Target, a BrnT family toxin: MIVFDPDKDAANIAKHGVSLSRAGDMQMDEALIEVDDRFDYGEPRWIAYGELDERLHVLAFTLRGGSVRAISLRKANDREQRYVEDQRRVGSADRALSRRR

Starting antibody Fv: VH: QVQLQQSGPRLVRPSQTLSLTCAISGDSDKQSILVISWIRQSPSRGLEWLGRTYMLEGGPNDYAVSVKSRITVNPDTSRNQFTLQLNSVTPEDTALYYCARNDITFKRGTGNYFEYWGQGTLVTVSS VL: QSALTQPASVSGSPGQSITISCTGTSSDVRNLDTVNWYQQHPDKAPKVLLYEVSKRASGVSSRFSGSKSGNTASLTISGLQAEDQADYHCSSLTGSDLIVFGGGTKLTVL

The predicted pose of the binder on its target:
Amino acid sequence: MIVFDPDKDAANIAKHGVSLSRAGDMQMDEALIEVDDRFDYGEPRWIAYGELDERLHVLAFTLRGGSVRAISLRKANDREQRYVEDQRRVGSADRALSRRR
Amino acid sequence: QVQLQQSGPRLVRPSQTLSLTCAISGDSDKQSILVISWIRQSPSRGLEWLGRTYMLEGGPNDYAVSVKSRITVNPDTSRNQFTLQLNSVTPEDTALYYCARNDITFKRGTGNYFEYWGQGTLVTVSS
Amino acid sequence: QSALTQPASVSGSPGQSITISCTGTSSDVRNLDTVNWYQQHPDKAPKVLLYEVSKRASGVSSRFSGSKSGNTASLTISGLQAEDQADYHCSSLTGSDLIVFGGGTKLTVL
């Protein structure tokens, strides 16, 4: 189940043209998921790279009990697309869950 | 089909640590984050959720307040297993112990409930 | 004491409808939108019937229905059958996203 803050959804639409509700349509079985440790957010966060409308997207999310809380969602840029293609070649058997080396 | 196979001792002495293992096979949905909970059942308290852990790097461990000081639930991703440890047991910890799977899904309209359960392990704590 | 209260037992005759209640306290379980219902036959693990108050799990008969009002969720079994004799458990999330179960209800089919 996907949940999100309505204020964050409005901001995401304004900035990226995509509603956070679209996270539920993302193709997750081939997704690359990584820990987001760029900052101390006070809670665990993750980045998911997955297909939405036949285009790679980047979802930032956290977990709340039985729910995925979407934080931001946008199209991936060219650098991110190349990054994901490279990671999929290296870890082609690793699906829906990612492991750090 | 998904199966949860439990193992561990059936008799534990007071003050010792209860340790149980839950092995998972037959994954059916790659669009979800695998979550294992430990749940116990006794005539006096019914079903009691003890805690959960995630098969996701960086995932938290959440524990029921009643056991938080004594419990550890750990994933072993290399063996596709989950382990419960409950320290300093007393006879009040005598119960039928289950592991159960409550996956977190990204899909709309899918529920978060314990769909898959282990066979249960009756653990007696006594001298 | 459980944060979800269920009657210890209920009974009914074949063909009747019965209702099992699950009542939350205001301090621990204030939002019953996450109530799930489980059926448990003797010597078996629980099996999910309903989730998110009223949604049926796959393969569950439409004789099982759920609702909520205020702090109380309800499981209704219509057209009661002998095989419905079992224990029934509700569960919910707490305000801290932990899971709690009700004390369970034994249904006897007379």

Numbering is sequential along each chain. Binder residues carry a VH or VL label, and unlabelled residues belong to the target. All structures and binding outcomes here are computational predictions, and none has been measured.

The site centres on a hydrophobic patch, where VH Phe106 of CDR-H3 sits among Ile2, Met28 and the strand residues Leu59, Phe61 and Val68. CDR-H1 lies against helical Met28 and Asp29, while CDR-H2 covers Val35, Trp46 and Leu63 and reaches Leu97 in the target's arginine-rich C-terminal tail. VL meets only Met1 and Gly65. The starting design is the first incumbent, the best design so far, on which each candidate is built and against which it is judged.

The VH F106L variant's predicted affinity for the target decreases. Leucine keeps Met28, Phe61 and Val68 and picks up Ile33, but loses Ile2 and Leu59. The pose shifts, and new contacts, including a salt bridge from VH Lys107 to Asp29, do not compensate. The smaller, branched side chain probably fills the patch less well than a flat ring, and VH Phe106 stays.

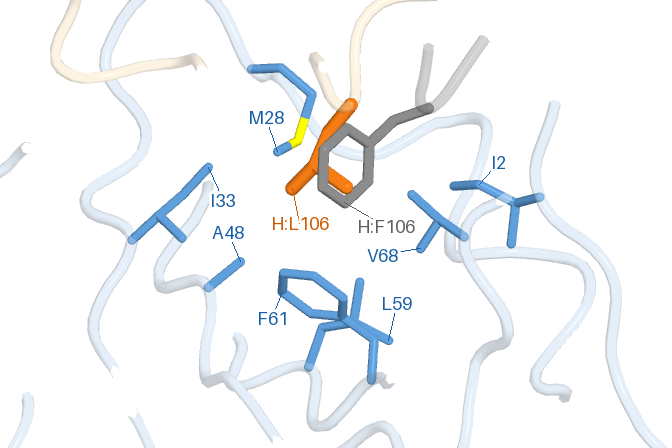
VH F106L among Ile2, Met28, Leu59, Phe61 and Val68, with the old side chain gray, the new one orange and target residues blue. Only one of the repeated predictions is pictured each time, with dashes for its possible hydrogen bonds; some don't hold up in repeat predictions, and the text doesn't count them.

Carrying VH Q31G, the binder is predicted to bind better than the incumbent. The CDR-H1 glutamine rests against Met28 and Asp29, whereas glycine only grazes those two and Leu97. The contacts do not explain the gain, though glutamine may fit awkwardly here. This candidate becomes the incumbent.

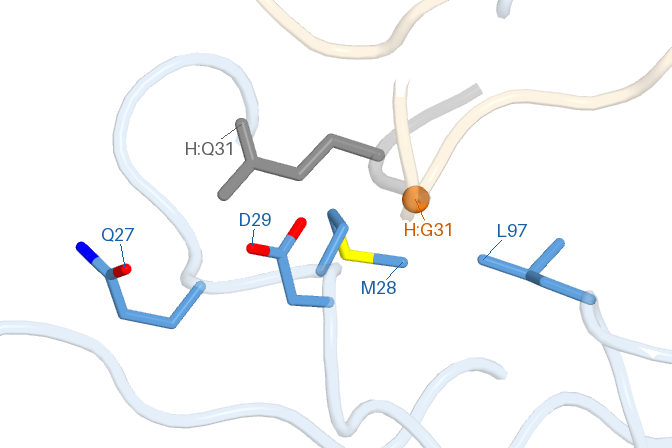
VH Q31G beside Gln27, Met28, Asp29 and Leu97.

Grafting VH L34P, E57P and G59A onto the incumbent leaves its modelled grip on the target about the same. VH position 34 makes no stable contact in either form. VH Pro57 gives up Val35 but keeps the backbone hydrogen bond to Trp46, and VH Ala59 settles against that tryptophan, which glycine hardly reaches. The pose also moves, so gains and losses may cancel. The set is not carried forward.

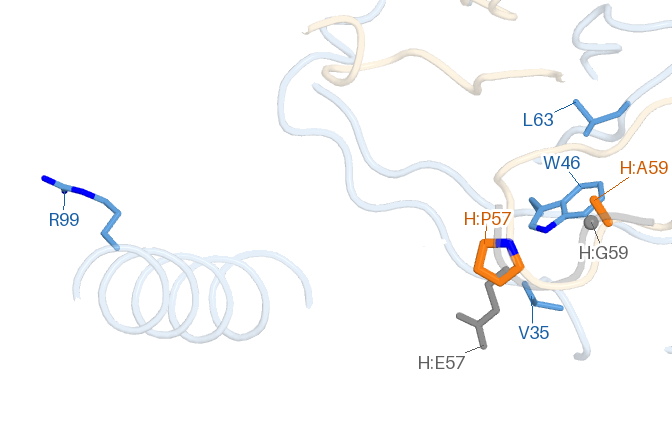
VH E57P and G59A with Val35, Trp46, Leu63 and Arg99.

According to the structural model, VH E57R leaves binding essentially unaffected. Arginine preserves glutamate's contacts with Val35 and Trp46, then adds packing and a main-chain hydrogen bond with Ala96. Reversing the charge and reaching the tail bring no clear benefit in this background, and the incumbent stands.

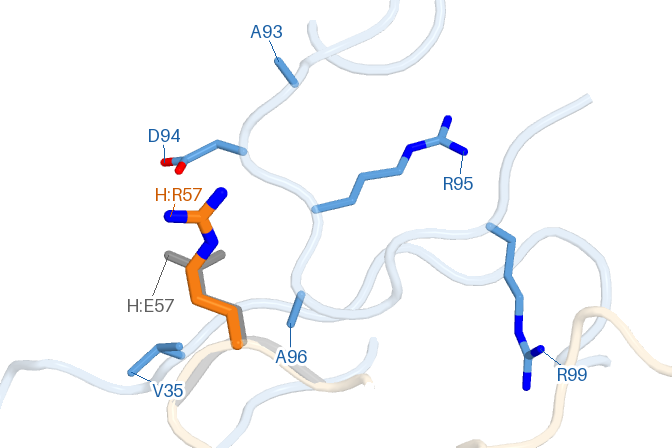
VH E57R near Val35, Asp94, Arg95 and Ala96.

For the candidate combining VH M55D, E57R and G59A, predicted affinity increases. VH Met55 lies against Arg99 and Arg100, with a backbone hydrogen bond to the former, and aspartate trades these contacts for a salt bridge to Arg100. VH Arg57 leaves Val35, keeps the Trp46 bond and hydrogen-bonds to the backbone of Asp94, Arg95 and Ala96. VH Ala59 rests on Trp46, and VH Leu56 gains Leu63 and Ala96.

An acidic side chain plausibly suits so basic a tail, but M55D is never tested alone, and the credit belongs to the combination. All three mutations enter the incumbent.

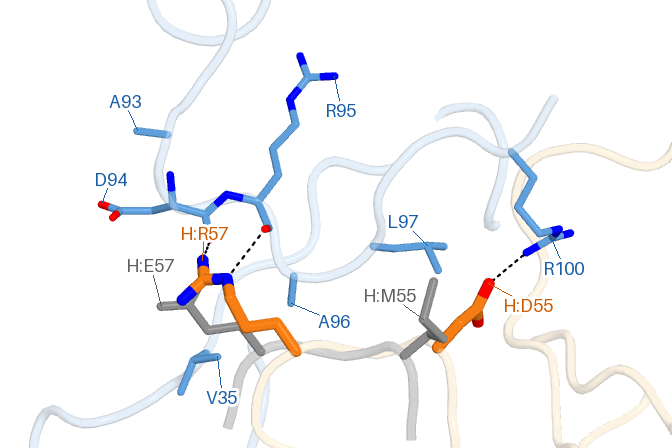
VH M55D and E57R with Val35, Asp94, Arg95, Ala96 and Arg100.

With VH R52Y, the binder is expected to bind worse than the incumbent. Both side chains merely brush the loop at Gly65 and Gly66, and the candidate even gains packing elsewhere, including VH Thr105 on Met28. The contacts offer no clear cause for the loss. VH Arg52 is retained.

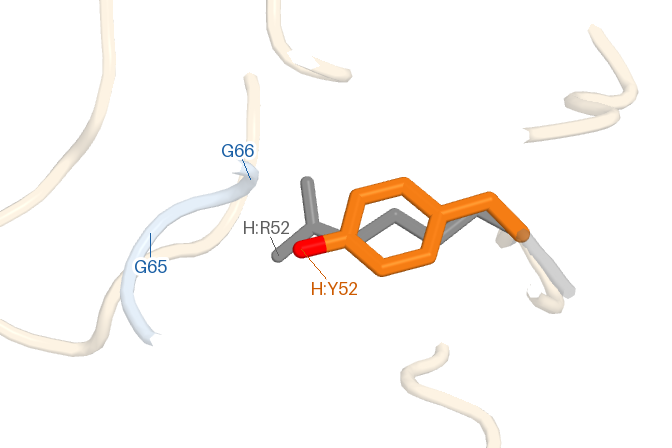
VH R52Y next to Gly65 and Gly66.

Introducing VH F106Y loosens the incumbent's predicted grip. Phenylalanine at this stage contacts Met26, Met28, Ala48, Leu59, Phe61 and Val68. Tyrosine gains Ile2 but loses Met26, Ala48 and Phe61. A hydroxyl is costly to bury without a partner, and it probably keeps the ring from seating as well in this nonpolar pocket. The mutation is dropped.

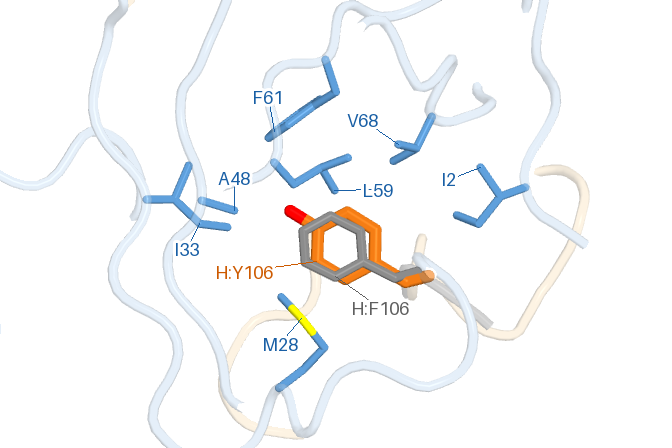
VH F106Y among Ile2, Met28, Ala48, Leu59, Phe61 and Val68.

In the model, VH I33L decreases binding to the target. Isoleucine leans on Met28, while leucine contacts Leu63 instead. The two are alike in size and hydrophobicity, so the position of the branch seems to matter, perhaps by keeping CDR-H1 against Met28. VH Ile33 stays.

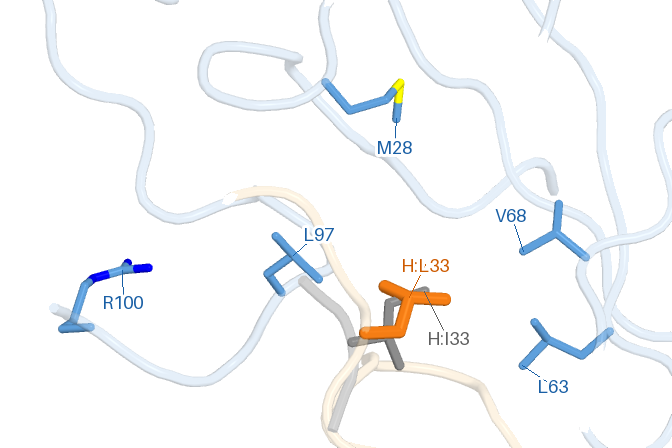
VH I33L with Met28, Leu63, Val68 and Leu97.

The variant with VH S32Y, VH F106Y and VL L93F shows a large fall in predicted affinity. VH Tyr106 retains only Met28 from the pocket. VH Tyr32, like the serine it replaces, makes only glancing contact, and VL Phe93 closes on Gly65, which leucine just skims. The main-chain hydrogen bond between VH Gly111 and Gly66 also disappears. F106Y is unfavorable alone and likely contributes, but the further loss cannot be assigned to any one mutation. None is kept.

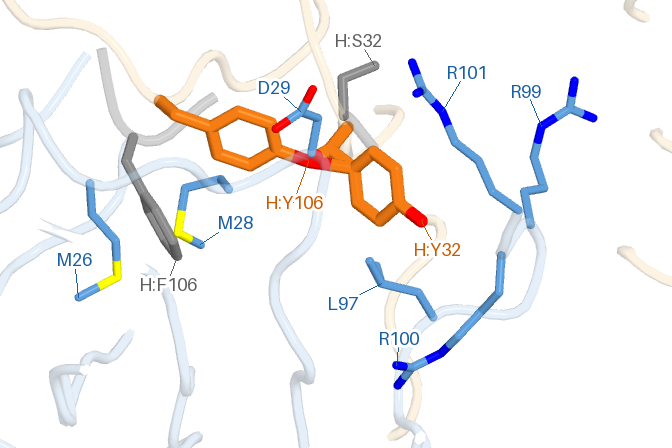
VH S32Y and F106Y with Met26, Met28, Leu97 and Arg99.

Carrying VH S32K, the binder is predicted to bind like the incumbent. Serine sits at the fringe of Met28, Leu97 and Arg100, and lysine stays just as loosely associated with the first two. Its charge finds no partner, and the incumbent is unchanged.

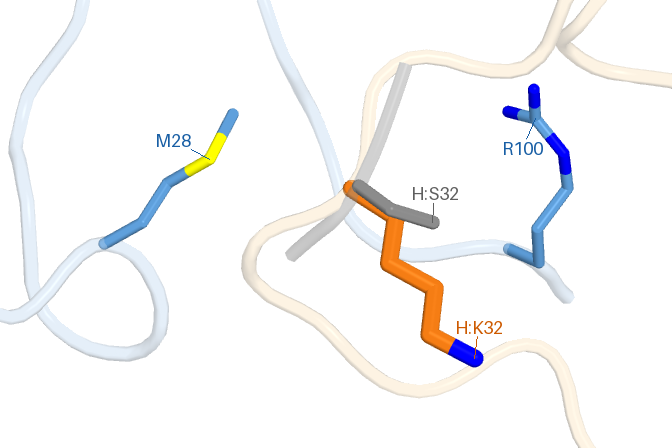
VH S32K near Met28 and Arg100.

Grafting VH R57D onto the incumbent weakens its computed hold on the target. Aspartate keeps the backbone bond to Trp46 and the packing on Ala96, but loses the hydrogen bonds to the tail's backbone and brings a negative charge close to Asp94. Repulsion and lost bonds may both contribute. Since glutamate and arginine fare alike in the earlier background, the penalty may depend on aspartate's shorter reach or on the altered CDR-H2 around it. VH Arg57 remains.

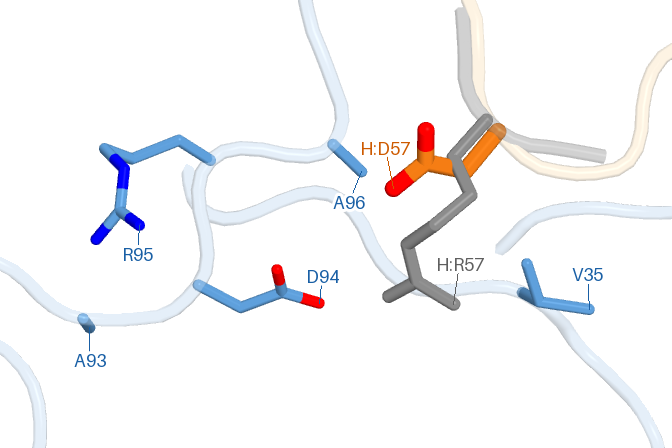
VH R57D with Val35, Asp94, Arg95 and Ala96.

According to the structural model, VH R57K leaves binding about where it is. Lysine loses the hydrogen bonds to Asp94 and Arg95, yet preserves those to Trp46 and Ala96 and adds packing on Val35. Arginine's extra bonds therefore look dispensable when another long, basic side chain takes its place. The incumbent keeps arginine.

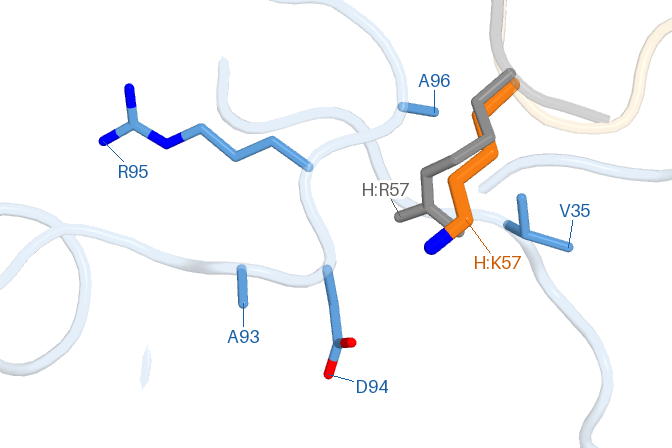
VH R57K alongside Val35, Asp94, Arg95 and Ala96.

The VH S28R variant's predicted affinity is maintained. Serine has no lasting contact with the target, whereas arginine reaches Arg100 and lies against it. That pairs two positive charges, which may offset the added packing. The mutation is not adopted.

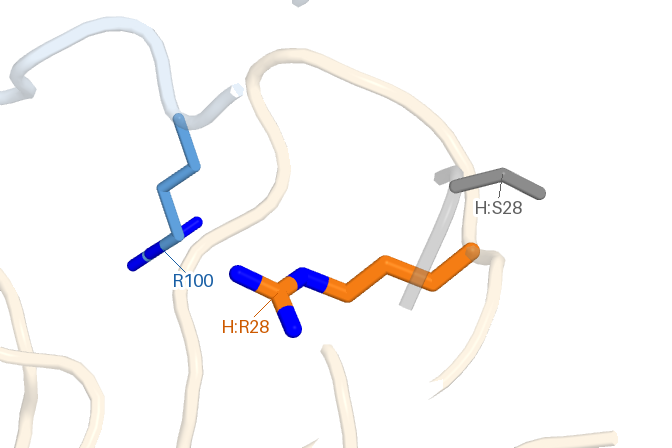
VH S28R beside Arg100, with the old binder superimposed on the new pose.

With VH S32R, the binder is expected to bind much as the incumbent does. Arginine only skirts Met28 and Leu97, and VH Leu56 loses its contact with Leu97. Together with the lysine candidate, this suggests a peripheral position that accepts long, basic side chains without profiting from them. VH Ser32 stays.

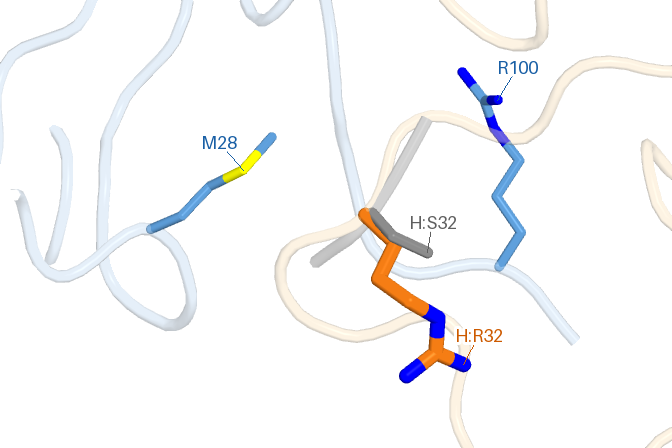
VH S32R near Met28 and Arg100.

Adding VH G31R to the incumbent improves its predicted grip on the target. Where glycine makes only faint contact, arginine hydrogen-bonds to the backbone of Met28, Ala31 and Leu97, bonds to Asp29 through its own backbone, and lies against Asp29, Leu97 and Arg99. CDR-H3 gains packing on Met28 and Gly66, although VH Arg57 loses its bond to Arg95.

Glutamine ranks below glycine here, so bulk alone is an unlikely explanation. More probably, arginine has the reach and the hydrogen-bond donors to bridge the Met28 region and the tail. The mutation is kept.

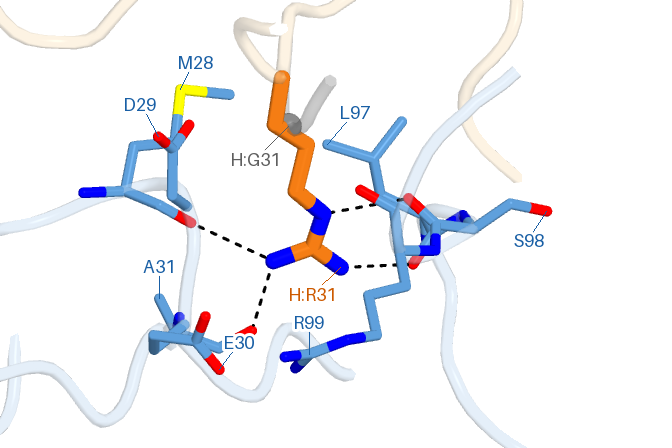
VH G31R with Met28, Asp29, Ala31, Leu97 and Arg99.

This candidate is the best overall: VH: QVQLQQSGPRLVRPSQTLSLTCAISGDSDKRSILVISWIRQSPSRGLEWLGRTYDLRGAPNDYAVSVKSRITVNPDTSRNQFTLQLNSVTPEDTALYYCARNDITFKRGTGNYFEYWGQGTLVTVSS VL: QSALTQPASVSGSPGQSITISCTGTSSDVRNLDTVNWYQQHPDKAPKVLLYEVSKRASGVSSRFSGSKSGNTASLTISGLQAEDQADYHCSSLTGSDLIVFGGGTKLTVL

It differs from the start by VH Q31R, M55D, E57R and G59A. It is predicted to bind far better than the starting design, and its interface is modelled with confidence.

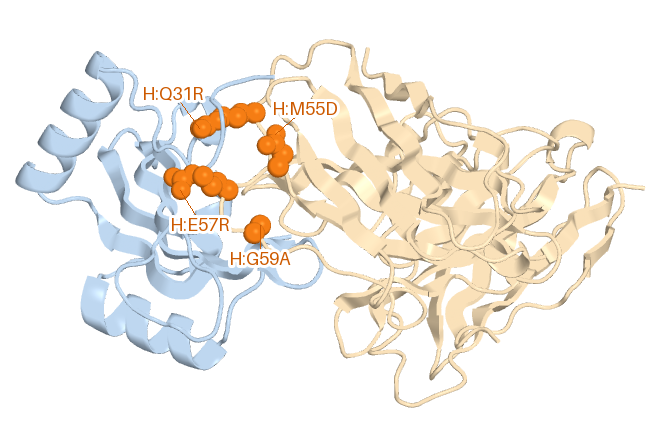
The whole final complex, with the target pale blue, the binder pale orange and side chains that differ from the start as orange spheres.

The predictions favor a binder that fills the hydrophobic pocket around Met28, Leu59, Phe61 and Val68 while also holding the C-terminal tail. Phenylalanine at VH 106 is the best pocket residue tried, with isoleucine at VH 33 against Met28 and arginine at VH 31 spanning from that region to Leu97. In CDR-H2 they favor arginine at VH 52, and the combination of aspartate at VH 55, arginine or lysine at VH 57 and alanine at VH 59 against Trp46. The aspartate pairs with a tail arginine, which is Arg101 in the final model.

The substitutions to avoid are leucine or tyrosine at VH 106, leucine at VH 33, tyrosine at VH 52, and aspartate at VH 57 beside Asp94. Added positive charge at VH 28 or VH 32 brings no predicted benefit, so basic side chains appear best placed where they can reach the target's backbone.